# Mutating a nanobody against a DUF4242 protein

The target is a DUF4242 domain-containing protein from Alsobacter soli, possibly a single domain of it: MRHYIIERNIPRVGSLDRDQLRAAAAKSNECLREIGFDIQWVESFVTADKLFCHYLADSPETIRRHAEMSGFPATVITEVKKRIDPTTASPAM

The starting binder is a nanobody (VHH): QVQLQESGGGLVQAGGSLRLSCTVSGRTSSPVATGWFRQAAGKGREFVAAMMLAIGLTYHTDSVKGRFTISKDSAKNTMYLQMNSLKPEDTAVYYCAHRYRVEVEDWLTGFDNWGQGTQVTVSS

Backbone model:
Amino acid sequence: MRHYIIERNIPRVGSLDRDQLRAAAAKSNECLREIGFDIQWVESFVTADKLFCHYLADSPETIRRHAEMSGFPATVITEVKKRIDPTTASPAM
Amino acid sequence: QVQLQESGGGLVQAGGSLRLSCTVSGRTSSPVATGWFRQAAGKGREFVAAMMLAIGLTYHTDSVKGRFTISKDSAKNTMYLQMNSLKPEDTAVYYCAHRYRVEVEDWLTGFDNWGQGTQVTVSS
Repeated sequence: MRHYIIERNIPRVGSLDRDQLRAAAAKSNECLREIGFDIQWVESFVTADKLFCHYLADSPETIRRHAEMSGFPATVITEVKKRIDPTTASPAM
Repeated sequence: QVQLQESGGGLVQAGGSLRLSCTVSGRTSSPVATGWFRQAAGKGREFVAAMMLAIGLTYHTDSVKGRFTISKDSAKNTMYLQMNSLKPEDTAVYYCAHRYRVEVEDWLTGFDNWGQGTQVTVSS
């Protein structure tokens, strides 16, 4: 599977309380179980008016299918080619 | 085929209340959002209120905030617009709309299915 960052434009999404976020996550998980092994939700970052979601999926189409089933926007879907962090500065072994 | 039908419009005195209903037929999948728009005579269609169904967030244009409330009855698959403290300026044809498209960047321009409209007339 490939890694994707999904941007979801949702005005005031940063204002959701714990119960609303729980319900959103539960809905997403229900749809993930229905699709099966072609998709996996890793994590999401909730900003004021946008979600940034990290997913594993076979293709952008599977991500769009999950969005259509769950009713979440999938405004932009970007494939992640590489990850870097502070340890990337270390020399190759 | 998706069909949306509004009901509950009519004539009401200023300060009064109405509740509009929106029912859907022909499609069983949930939309991303449902909304209410209105069009007064000689003016363009304007946004009134919307709900993102998966998360329950609601949005209202400033002129109706605190007076109008969008809600849903999940058992009946029906959306409502409760309109309180009505003013003559609220006189318009009210349309319900659904958004099914997930990829549209501007969230308000993605509404793609519309009802026929119901007239609301508020007399002074």

The site centres on two target loops, I10–R12 and G71–A74, bordered by residues including N9, L16, A67, E68 and T75. The binder's CDR1 meets the second loop, while CDR2 and CDR3 reach both. Numbering is sequential along each chain rather than by an antibody scheme.

Structures and outcomes are computed, not measured, with each mutation's effect inferred from a model's assessment of the predicted interface. Every variant is made from, and compared with, the best design so far, called the parent sequence.

## 1. R99Y/V104S

In CDR3, R99 has no consistent target contact, and V104 only grazes target T75. Predicted affinity is essentially unchanged, so the parent sequence stays. Y99 and S104 are just as peripheral, which probably explains the tolerance.

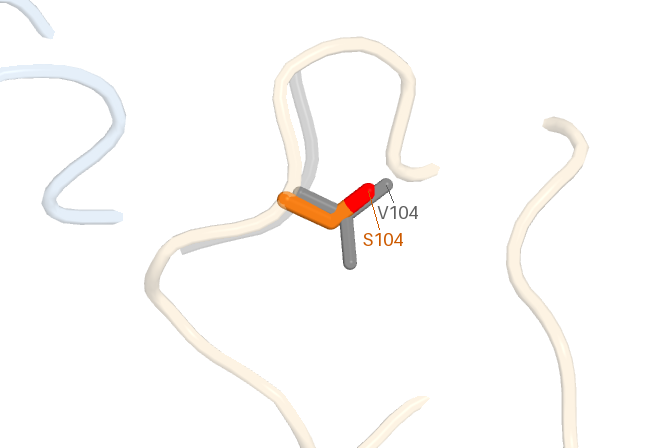
V104S, with the old side chain gray and the new orange; target residues, blue in these close-ups, are too distant to appear. These views use one predicted model apiece and draw its polar contacts as dashes; some don't hold up in repeat predictions, and the text doesn't count them.

## 2. Y59D

Y59 in CDR2 lies against target P11 and R12 and hydrogen-bonds to the P11 backbone. The variant scores far below the parent sequence, and the model cannot place it reliably. A short, charged aspartate probably replaces neither the ring's surface nor the hydroxyl's reach.

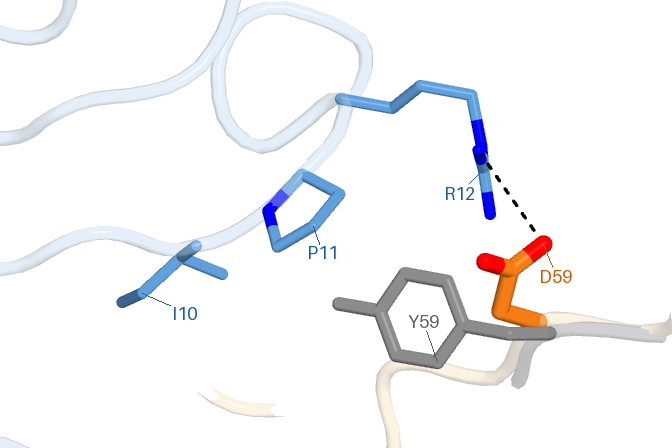
Y59D beside target I10, P11 and R12.

## 3. W107F

W107 in CDR3 rests on target P11. Predicted affinity increases, and W107F is carried forward. F107 makes only light contact with P11, so the contacts do not explain the gain; the smaller ring may simply fit more easily.

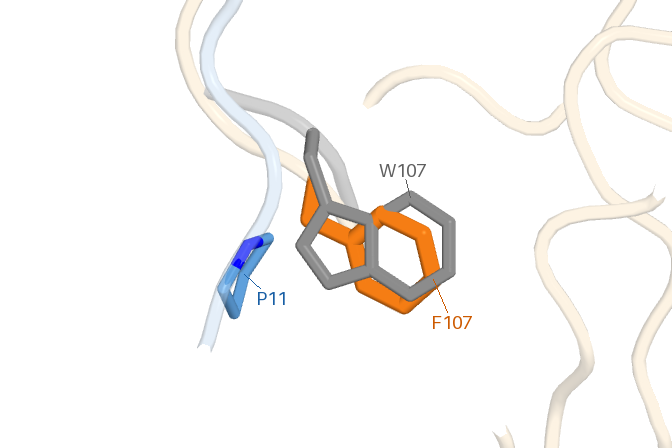
W107F beside target P11.

## 4. V104A/T109G

Binder V104 brushes target T75, while T109 makes no lasting contact. The pair comes out ahead in the prediction and joins the parent sequence. A104 still brushes T75, and G109 stays clear of the target. Smaller residues may help CDR3 settle, but neither mutation can be credited separately.

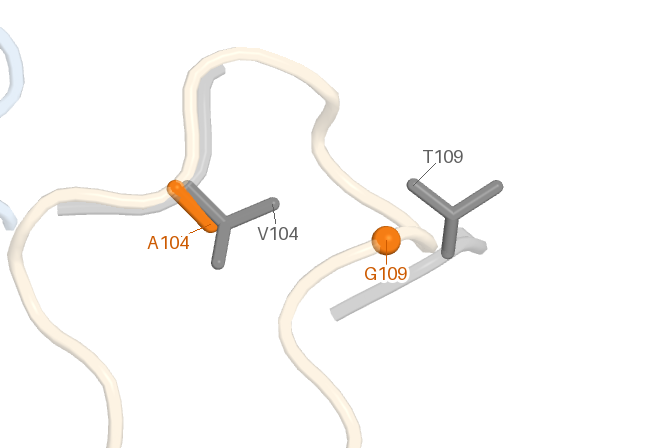
V104A/T109G, with no target residue near enough to draw.

## 5. A54R

A54 in CDR2 sits against target G71 and F72. The mutation is expected to reduce affinity sharply and is discarded. No dependable pose emerges, suggesting that a long, charged side chain is hard to accommodate here.

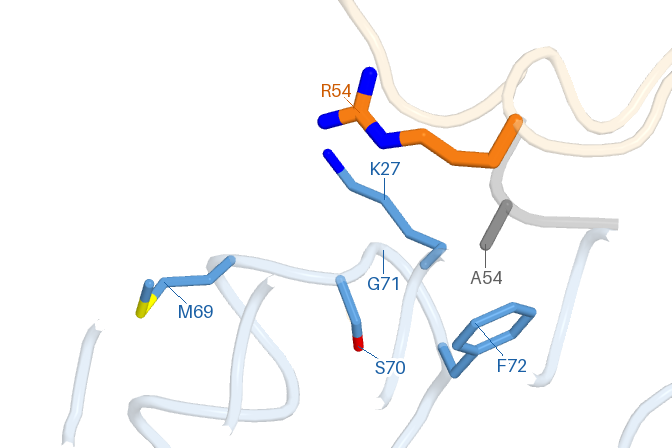
A54R near target K27, S70, G71 and F72.

## 6. V102E/F107Y

V102 in CDR3 contacts target A67, E68, P73 and A74, forming a backbone-to-backbone hydrogen bond with A74. Binder F107 now rests on target P11. This variant badly underperforms in silico, leaving the pose uncertain. Glutamate could repel target E68, though the tyrosine may also contribute.

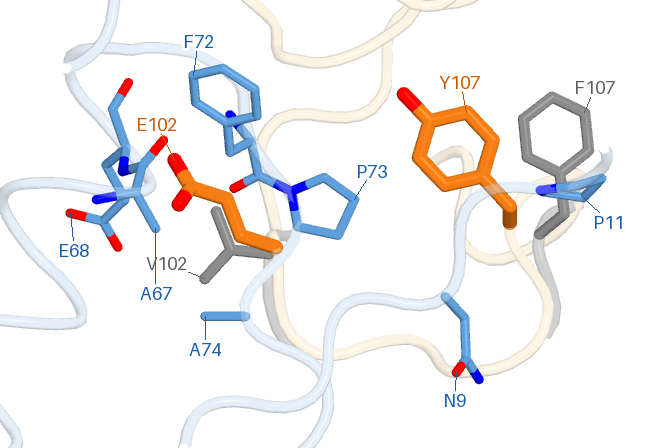
V102E/F107Y laid onto the earlier design's pose, near target P11, E68, P73 and A74.

## 7. I55E/R99S

I55 in CDR2 touches target I10, L16 and F72, and binder R99 now skims target P73. Predicted affinity decreases steeply, with no convincing placement. Putting a charge into that hydrophobic cluster is a likely cost, although R99S is not tested separately.

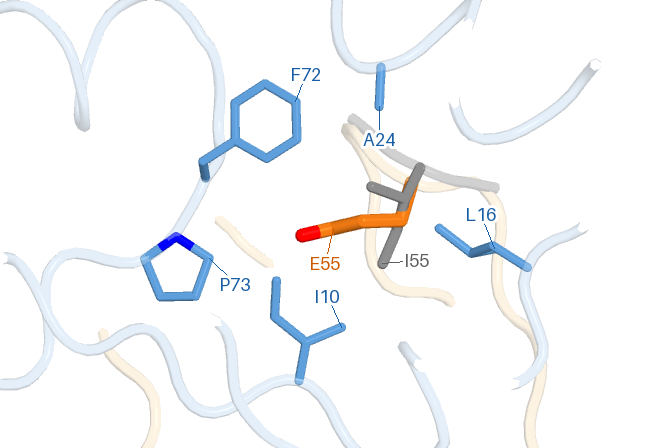
I55E among target I10, L16 and F72.

## 8. T58D/V102F

T58 in CDR2 hydrogen-bonds through its backbone to target R12, while binder V102 nestles among target A67, E68, P73 and A74. The variant falls far behind in the prediction, and its pose is unresolved. Phenylalanine may crowd valine's niche, or aspartate may disturb CDR2.

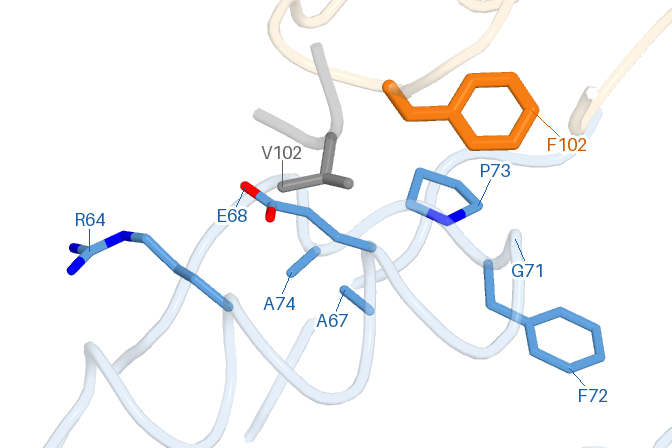
V102F near target A67, E68, P73 and A74.

## 9. M52W/Y59L

In CDR2, M52 touches target I10 and P73, and Y59 holds target P11 and R12. The pair scores well below the parent sequence, without a trustworthy complex. Tryptophan may be too bulky between the target loops, and leucine cannot supply tyrosine's side-chain hydrogen bond.

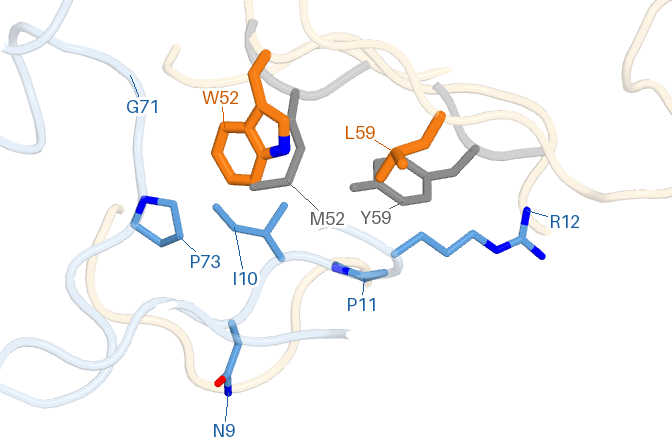
M52W/Y59L near target I10, P11, R12 and P73.

## 10. E103T

E103 in CDR3 only skirts target A74 and T75. Predicted affinity drops markedly, so glutamate stays. T103 has no stable contact, and its neighbour V102 loses its packing against target A74. Position 103 may help shape the loop, or its charge may complement nearby target R64.

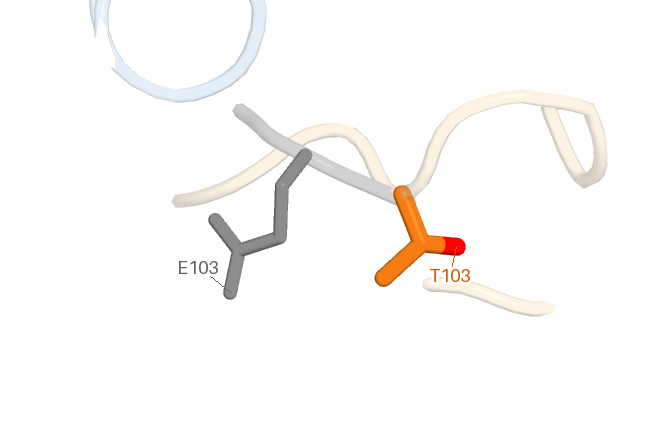
E103T, with the old binder laid onto the new pose and no target residue close enough to show.

## 11. V32S/L57V

V32 in CDR1 covers target G71 and P73, while L57 in CDR2 reaches target R12 and L16. Together the mutations are expected to reduce affinity greatly. S32 keeps only G71, and V57 only L16. Binder A54 loses target G71, and I55 trades target I10 and L16 for A24. The smaller side chains apparently let CDR2 slip.

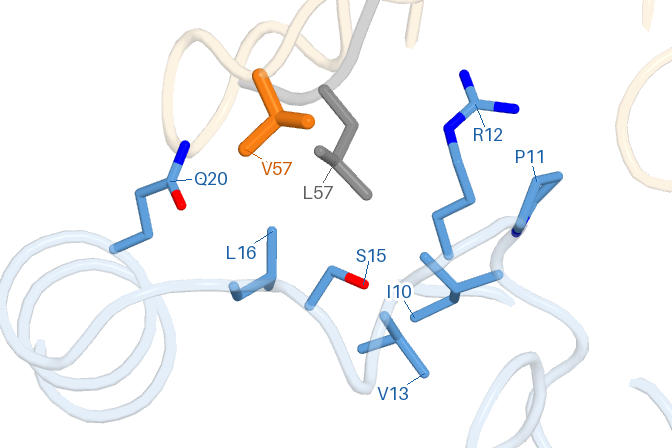
L57V near target R12 and L16.

## 12. F107A

Binder F107 leans on target P11. Alanine underperforms by a wide margin in silico, and the model finds no reliable arrangement. A methyl group is probably too small to cover the proline as a ring does.

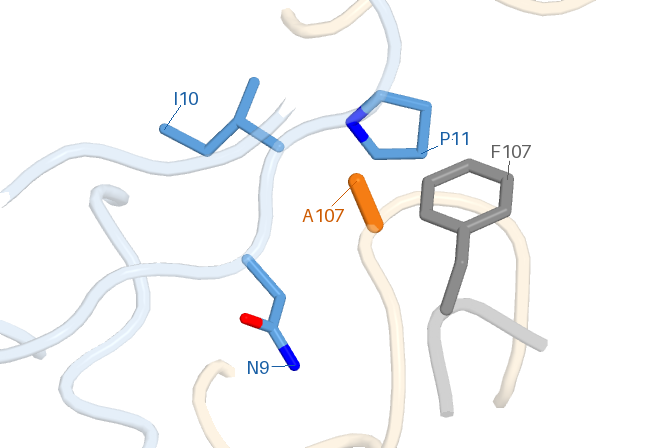
F107A near target N9, I10 and P11.

## 13. A104S/E105T

In CDR3, A104 grazes target T75, and the E105 backbone hydrogen-bonds to target N9. The variant scores below the parent sequence and is set aside. Both interactions survive, and T105 adds packing against T75, so the contacts leave the decline unexplained.

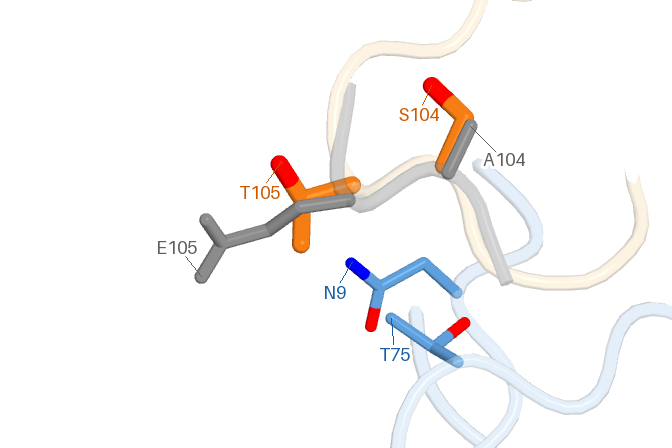
A104S/E105T beside target N9 and T75.

## 14. V32I/L108F

Binder V32 contacts target G71 and P73, whereas L108 in CDR3 has no regular target partner. The variant outperforms the parent sequence in silico and replaces it. I32 adds target F72, and F108 reaches target P11. Meanwhile, binder M52 shifts from target P73 to F72, and I55 loses target I10. Broader hydrophobic coverage of both loops plausibly helps, though the mutations' shares are unknown.

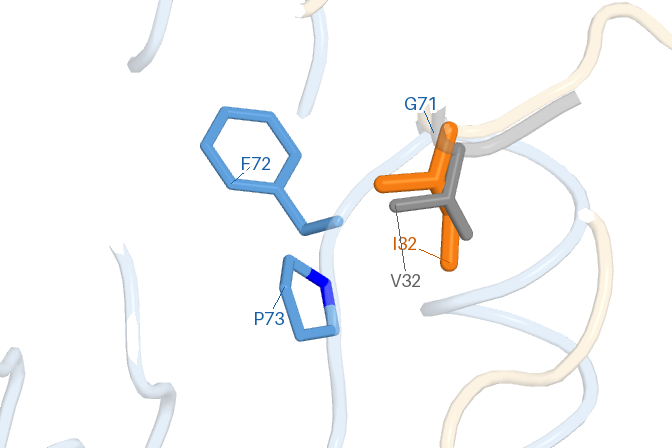
V32I against target G71, F72 and P73.

## 15. Y59V/R99K

Binder Y59 retains its contacts with target P11 and R12, and R99 now lies against target P73. Predicted affinity decreases substantially. V59 keeps R12 but loses P11 and the hydrogen bond, while K99 disengages. Binder I32 and A54 also lose target F72, among other shifts. Tyrosine's removal is a likely cause, consistent with Y59D, but R99K may contribute.

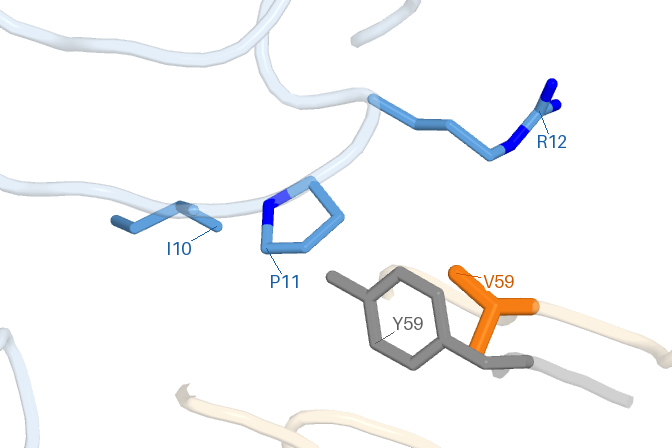
Y59V beside target I10, P11 and R12.

## 16. A54M/F107I

Binder A54 now touches target F72, and F107 spans target P11 and P73. The pair comes out behind in the prediction. M54 keeps F72 and adds target K27, but I107 retains only P11. Binder F108 loses P11, and M52 returns from F72 to P73. Reduced coverage of the prolines may outweigh methionine's added contact.

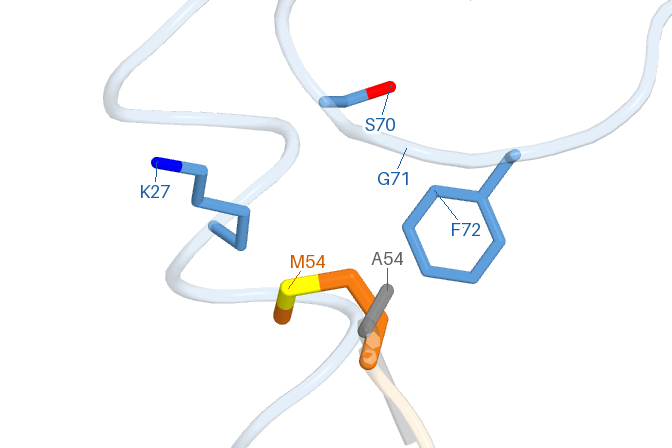
A54M near target K27 and F72.

## 17. F107Y

Binder F107, bridging target P11 and P73, gains a hydroxyl. Predicted affinity falls sharply. Y107 keeps P11 but loses P73, and binder F108 loses P11. The polar tip seems poorly accommodated, and it could account for much of variant 6's decline too.

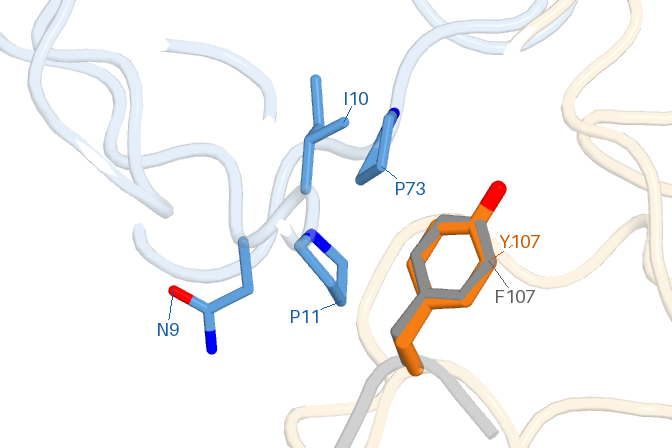
F107Y near target P11 and P73.

## 18. E105D/F107P

The binder's E105 backbone bonds to target N9, and F107 contacts both target prolines, P11 and P73. The variant scores far below the parent sequence and cannot be positioned with confidence. Proline removes the aromatic ring and constrains the backbone, possibly disturbing the N9 bond; aspartate's role is not isolated.

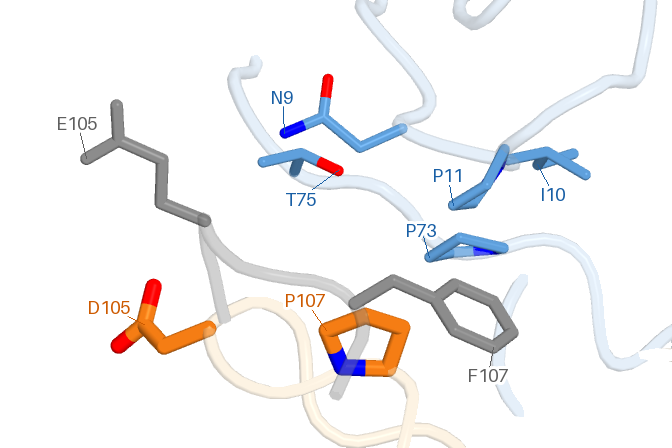
E105D/F107P near target N9, P11 and P73.

## What this target favors

The best design is variant 14, which carries V32I/V104A/W107F/L108F/T109G and scores far above the starting nanobody, with a confidently modelled interface: QVQLQESGGGLVQAGGSLRLSCTVSGRTSSPIATGWFRQAAGKGREFVAAMMLAIGLTYHTDSVKGRFTISKDSAKNTMYLQMNSLKPEDTAVYYCAHRYRVEAEDFFGGFDNWGQGTQVTVSS

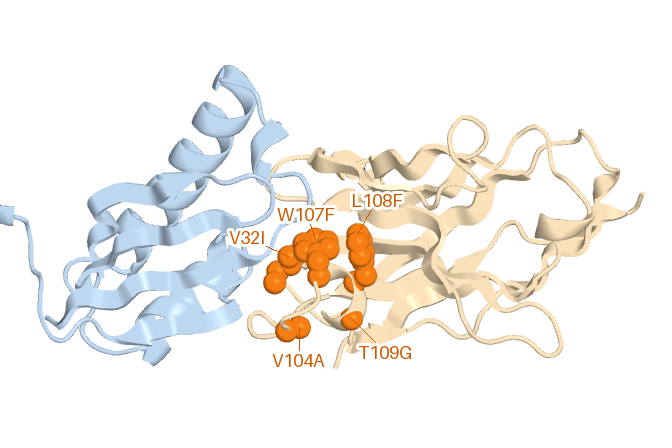
The final complex, with the target pale blue, the binder pale orange and mutated side chains as orange spheres.

The predictions favor aromatic coverage of target P11 by binder Y59, F107 and F108. Tyrosine at 59 also hydrogen-bonds to the target backbone, while phenylalanine is the best residue tried at 107, reaching target P73 too.

Around target I10, L16 and G71–P73, they favor the binder's nonpolar I32, M52, I55 and L57, with a small A54. Compact V102 fits beside target A67 and E68. Several of these preferences rest on paired mutations and are less certain.

Polar contacts complete the interface. The backbones of binder T58, V102 and E105 bond to target R12, A74 and N9, respectively, and binder E103 forms a salt bridge with target R64 in the final model. Small residues suit the peripheral binder positions 104 and 109, at least together.

The predictions disfavor replacing Y59 or E103, placing arginine at 54, and giving 107 a hydroxyl or stripping away its ring. More tentatively, they disfavor charge at 55 or 102, extra bulk at 52 or 102, and shrinking 32 and 57 together.